Q: The target is a DUF2283 domain-containing protein: MKIKYHYDSEVDAIAIEIDIKKSDITIELTEHILVDMTNDGKLAGLEILDASEELSKLFNRAVSKEEMKQLLCEIKPESANGYLLQFESPQKKQKAASVLIPLYQSPLASV

The starting nanobody, numbered sequentially, is: EVQLVESGGGVVQPGGSLRLSCVASRITRYRPSMAWYRQTPGNQRDWLATIMRRRGTFYADSVKGRFTVSRDNAKNTVYLQMNSLRPEDTALYYCRDKFYEYWGQGTLVTVSS

Folding the sequences together gives this model.
């Protein structure tokens, strides 16, 4: 997927934009991870708050704000409703990944 | 193509209040993260407050408790409510789109007796 990654070091937040013109709703996956979705259920954007702490969990080590500025980010469809979110630290030659399942709660899914 | 226009600056006495506005033109459904800065002559622009695209407000320690940032997404407008103003708050105030790096032209605030 074509994305734009931005780390805001003043507030320690990541913003990722995929298809911002089509963003319709926002889903809170956690208190720190917000997902923007299109009205047809596709990923449009992502915000990660407390980003250095969240990325430190993902990399299983401390990630400084300076390293956050240099991270590479890639998002790939993993399934019909799931996405692989991958970060790469060129400084440490390390990758870390997580699967995002932005659970759009349709009436059928809420049971 | 996006243009940011600040307004609401002026002259106010110490202890007074002002509300600044930042209107973004030509923004469609995108709701950018917006920030306020101020600048005095001969100095760098100082960050004051940020309002995230969906959630979260953040403040510099120098203005926390006195300034409040908010937004009206229907009007593509971000506000900075400034209370308990002091002479050291005299500056040119800018809004900024943090994602695409657009700046407004600024609005002057003067706090004097």

A: All structures and binding effects here are computed predictions, not measurements.

Q: What does Pro32Tyr do in the nanobody's CDR1?

A: It is predicted to be tolerated, with little change. Pro32 makes no lasting target contact, and the variant cannot be placed reliably. The starting design remains the reference for comparison.

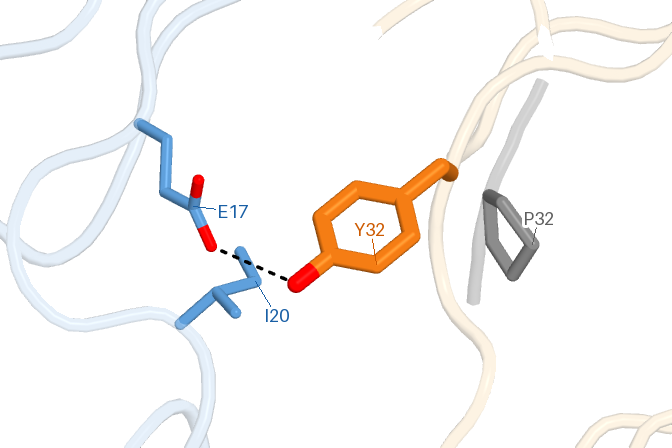
Pro32Tyr near target Glu17 and Ile20, with the old side chain gray, the new one orange and target residues blue. In every panel, a dashed line is a polar contact in that particular model; the text goes by what most predictions agree on, which may be fewer bonds.

Q: What about Thr28Ile, Phe58Pro, Phe99Asn and Glu101Leu together?

A: They are predicted to weaken binding. Framework-adjacent Phe58 in CDR2 rests on target Val11, and Phe99 in CDR3 covers target Lys4, His6, Ala15 and Glu17. Losing both rings may cost packing, but the variant's position is uncertain.

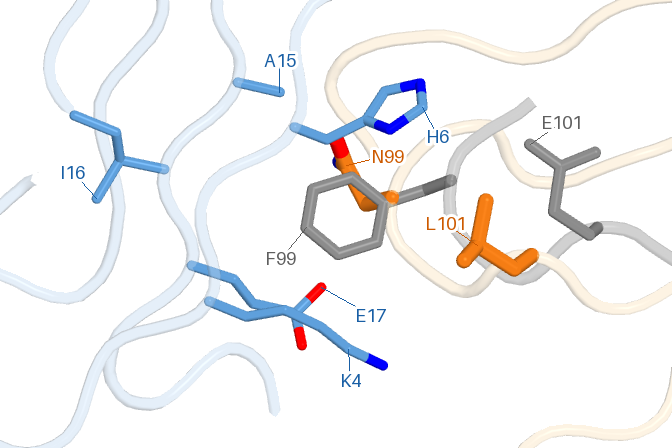
Phe99Asn and Glu101Leu with target Lys4, His6, Ala15 and Glu17.

Q: And Arg29Lys with Phe58Asp?

A: This is a poorer predicted binder. Arg29 in CDR1 forms a salt bridge with target Asp24. Lysine keeps the charge, whereas aspartate may suit nonpolar target Val11 badly, though no dependable pose confirms this.

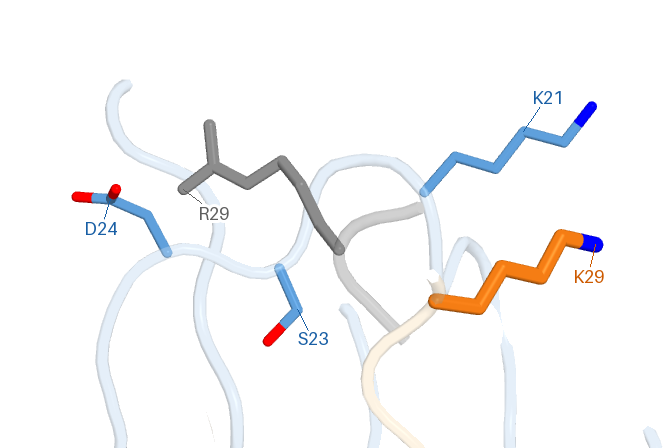
Arg29Lys, overlaid on the earlier pose, near target Lys21, Ser23 and Asp24.

Q: How does Tyr30Asn with Pro32Tyr fare?

A: The pair is predicted to be advantageous and becomes the reference. Tyr30 lies against target Glu17 and Ile20; the smaller Asn30 instead hydrogen-bonds to target Lys21's backbone. Tyr32 now packs against target Ala15 and Glu17, while Arg29 loses its salt bridge. Since Pro32Tyr alone changes little, Asn30 probably matters, perhaps by making room for the new ring.

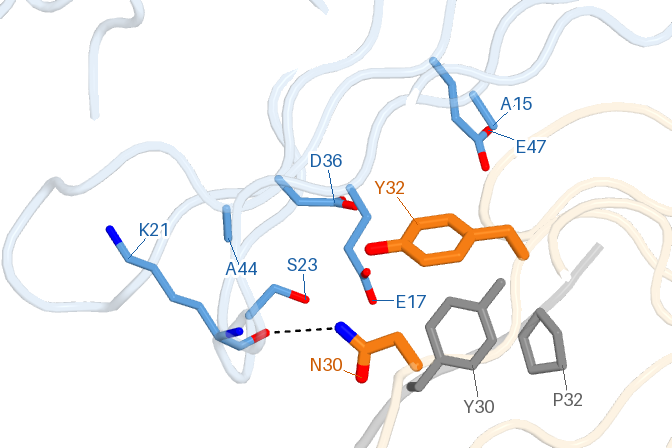
Pro32Tyr and Tyr30Asn with target Ala15, Glu17, Lys21 and Ser23.

Q: What happens with Arg55Gly and Phe99Leu?

A: They are predicted to be very damaging. Arg55 in CDR2 pairs with target Glu28, hydrogen-bonds to target Glu31's backbone and touches target Leu49. Glycine has no side chain for this, and leucine shrinks position 99. The new arrangement is unresolved.

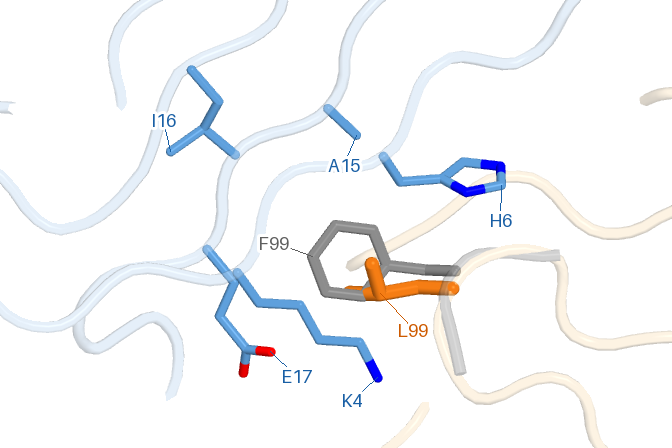
Phe99Leu with target Lys4, His6, Ala15 and Glu17.

Q: And Tyr32Asp alone?

A: The variant is predicted to bind more weakly. Its placement is unreliable, but it plausibly suffers from exchanging a ring on target Ala15 and Glu17 for a negative charge in acidic surroundings.

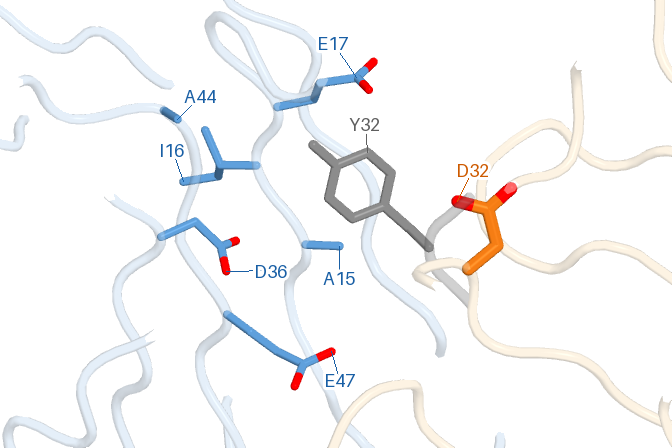
Tyr32Asp with target Ala15, Glu17, Asp36 and Glu47.

Q: What does Thr28Ile do by itself?

A: It is predicted to weaken binding. Thr28 in CDR1 only grazes target Ile20, isoleucine finds no stable partner, and Arg55 leaves target Leu49. The local contacts offer little explanation.

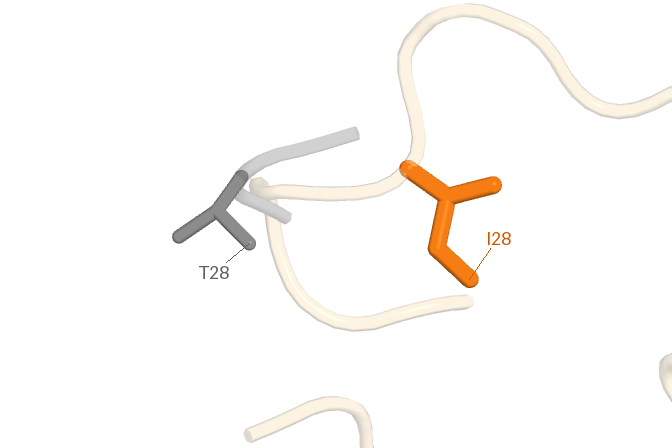
Thr28Ile, with the old binder overlaid on the new pose and no target residue close enough to draw.

Q: How about Arg31Leu, also in CDR1?

A: This is a far better predicted binder and the new reference. Neither residue contacts the target consistently, so the effect may come through loop shape. Elsewhere, Arg54 gains contacts with target Asp36 and Glu47, and Arg55 packs against target Glu28, while Trp47 and Met52 each lose a contact.

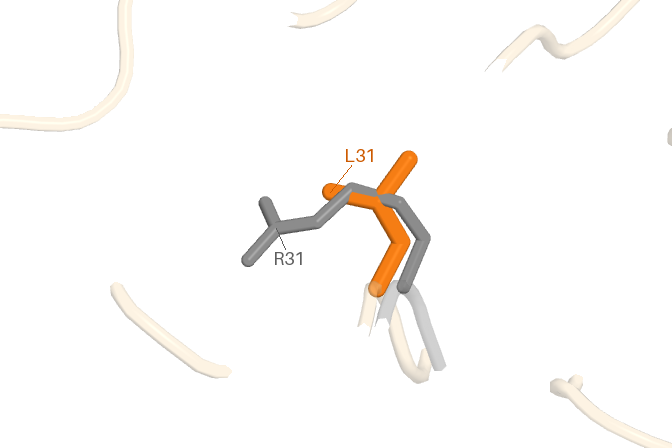
Arg31Leu, with no target residue close enough to draw.

Q: What comes of Arg29Tyr, Tyr32Asp, Arg53Tyr and Phe99Tyr?

A: Predicted binding weakens sharply. Position 29 loses its salt bridge, now with target Glu17. Position 53 in CDR2 trades bonds to target Asp36 and Glu47 for packing against target Ile20. Asp32 pairs with target Lys4 but sits near like-charged target Glu17, and Tyr99 covers less than phenylalanine. The set likely matches this acidic surface poorly.

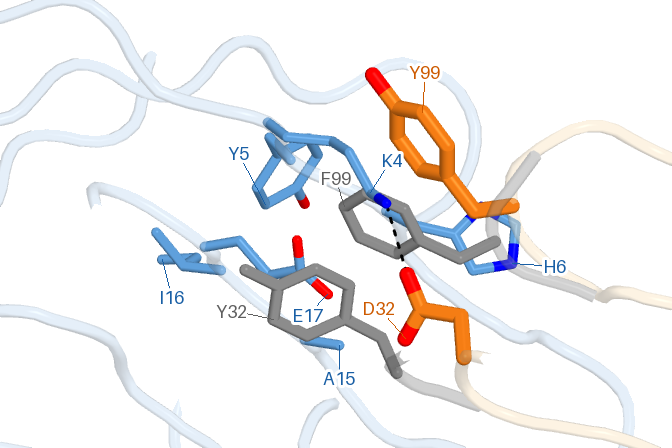
Phe99Tyr and Tyr32Asp with target Lys4, His6, Ala15 and Glu17.

Q: And Thr50Ile, Arg55Tyr, Gly56Ser and Phe99Leu?

A: The combination is predicted to be severely damaging. In CDR2, Thr50 touches target Val11, Gly56 makes a backbone hydrogen bond with target Glu47, and Arg55 pairs with target Glu28. Losing that charge is one possible cause, but no trustworthy pose emerges.

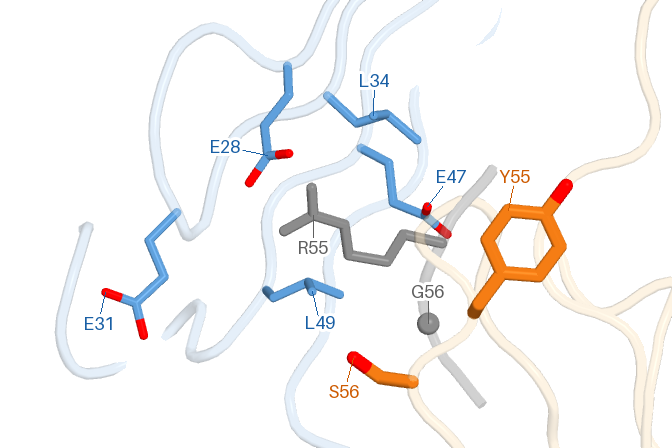
Arg55Tyr and Gly56Ser with target Glu28, Glu31, Leu34, Glu47 and Leu49.

Q: What about Arg54Tyr with Tyr100Phe?

A: This variant is predicted to bind much more weakly. Tyr54 keeps arginine's packing but loses hydrogen bonds to target Ser23 and Thr26, and its link to target Asp36 becomes an uncharged hydrogen bond. In CDR3, Phe100 still touches target Lys4 but lacks the hydroxyl that bonds to target Glu17. Arg55 also loses contacts. Either replacement could be responsible.

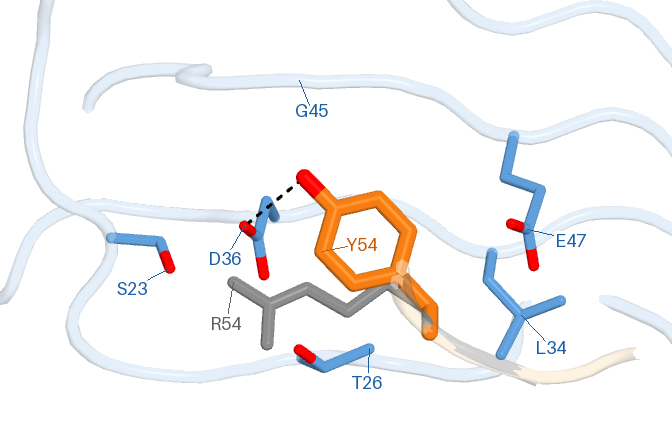
Arg54Tyr with target Ser23, Thr26, Asp36 and Glu47.

Q: How do Arg29Lys and Phe58Ile fare?

A: They give a poorer predicted binder. Lys29 touches target Glu17 without the salt bridge, while Ile58 still meets target Val11. Met52 slips from target Ala13 and Glu47, and Arg53 loses a backbone hydrogen bond, suggesting that even conservative replacements can unsettle CDR2.

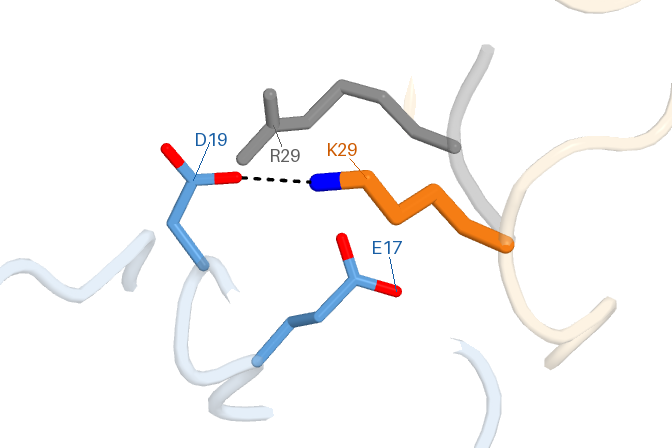
Arg29Lys with target Glu17 and Asp19.

Q: And Arg29Glu with Tyr100Glu?

A: These are predicted to be damaging. Both positions lose their bonds to target Glu17, and the glutamates merely brush target Lys21 and Lys4, respectively. Repulsion from target Glu17 is a reasonable inference.

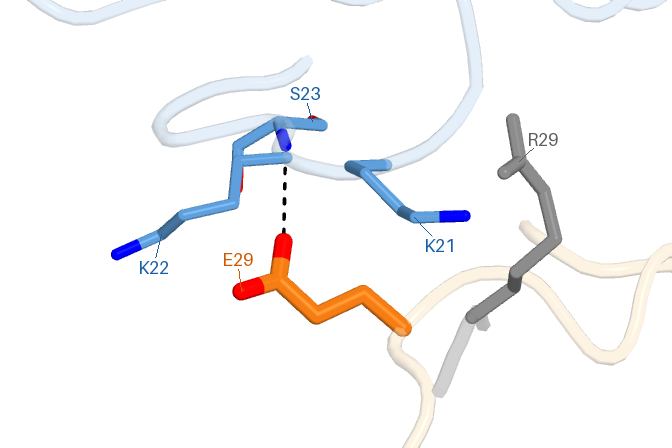
Arg29Glu, with the old binder overlaid on the new pose, near target Lys21, Lys22 and Ser23.

Q: What does Thr28Asp do?

A: It is predicted to be tolerated, leaving the reference in place. Both residues only skim the target. Arg29 exchanges its salt bridge with target Glu17 for a backbone hydrogen bond with target Lys22, so that bridge appears replaceable.

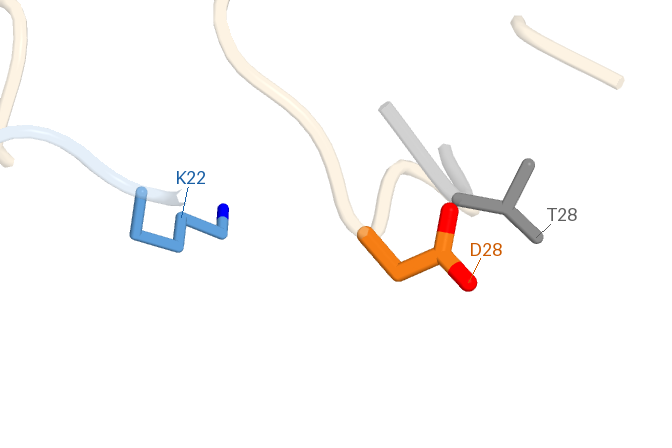
Thr28Asp near target Lys22.

Q: What do Arg55Gly and Phe99Leu do on the current reference?

A: Again they are predicted to weaken binding greatly. Gly55 loses all of arginine's contacts, and Leu99 no longer reaches target His6. The nanobody shifts, with Arg54 taking over target Glu28 but releasing target Ser23 and Thr26. Arg55 may help hold the loop in register.

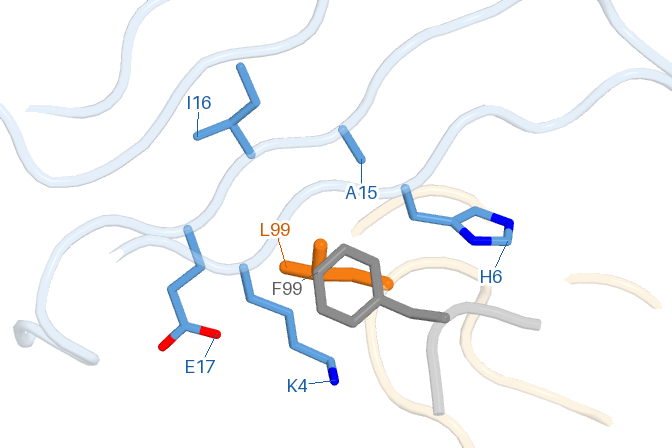
Phe99Leu with target Lys4, His6, Ala15 and Glu17.

Q: How about Thr28Tyr with Ser33Gly?

A: The result is a poorer predicted binder. Both CDR1 positions lose faint contacts, Ser33's being with target Asp8 and Ala15, and Arg29's salt bridge disappears. Glycine might loosen the loop, but the contacts give no clear cause.

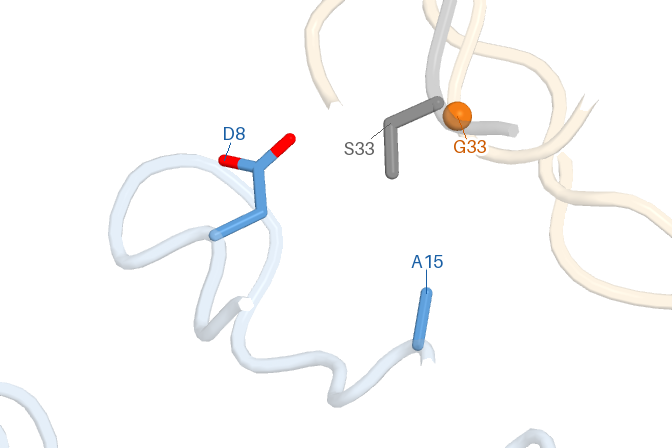
Ser33Gly with target Asp8 and Ala15.

Q: And Arg54His, Gly56Arg, Phe58Gly and Phe99Leu?

A: Together they are predicted to strengthen binding, and they become the reference. His54 keeps arginine's packing, adds target Leu34 and hydrogen-bonds to target Asp36. Arg56 gives up glycine's backbone bond but pairs with target Asp50 and lies across target Val11 and Leu49, perhaps compensating as Gly58 nearly loses target Val11. Leu99 retains only target Lys4 and His6. No replacement can be credited alone, but leucine's presence here points toward position 55 in the earlier Arg55Gly losses.

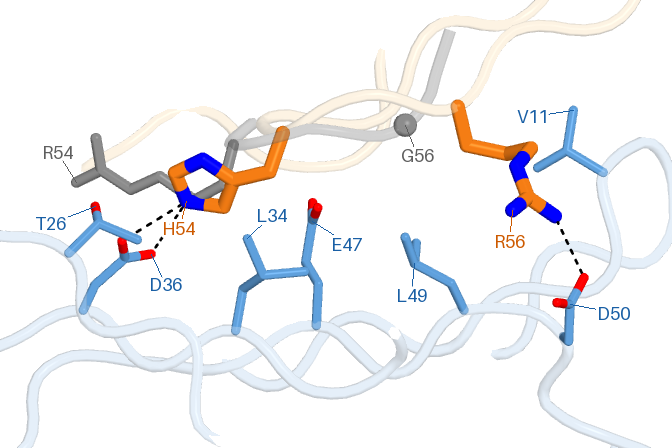
Arg54His and Gly56Arg with target Val11, Thr26, Leu34, Asp36, Glu47, Leu49 and Asp50.

Q: Which design is best overall?

A: The one carrying Tyr30Asn, Arg31Leu, Pro32Tyr, Arg54His, Gly56Arg, Phe58Gly and Phe99Leu is a far better predicted binder than the start, with a confidently modelled interface: EVQLVESGGGVVQPGGSLRLSCVASRITRNLYSMAWYRQTPGNQRDWLATIMRHRRTGYADSVKGRFTVSRDNAKNTVYLQMNSLRPEDTALYYCRDKLYEYWGQGTLVTVSS

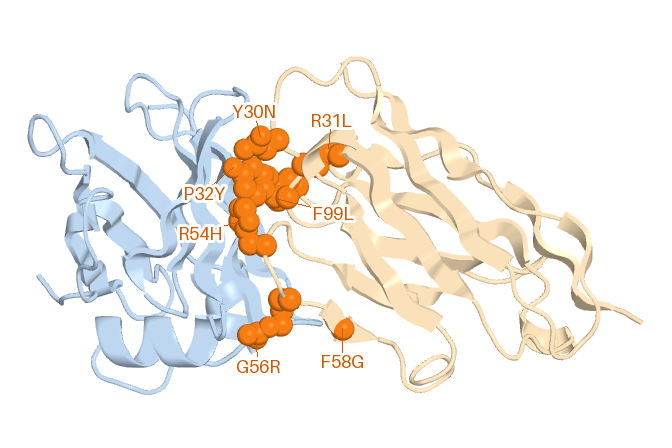
The final complex, with the target pale blue, the binder pale orange and side chains differing from the start as orange spheres.

Q: What does this target want from a binder?

A: The predictions favor positive side chains aimed at its acidic residues: Arg29 at target Glu17, Arg53 at target Asp36, Arg55 at target Glu28, Arg56 at target Asp50, and Lys98 at target Asp8 and Glu10. Tyr32, His54 and Tyr100 combine ring packing with hydrogen bonds, and small, polar Asn30 bonds to target Ser23. Thr50 and Met52 cover the nonpolar patch around target Val11, while Leu99 rests on target Lys4 and His6. Leucine is favored over arginine at position 31, despite making no steady contact.

The predictions disfavor aspartate at binder position 32 and isoleucine at 28. Designs that remove Arg55 or Tyr100's hydroxyl, or put glutamate at 29 and 100, also fare worse, although that evidence comes from combined replacements.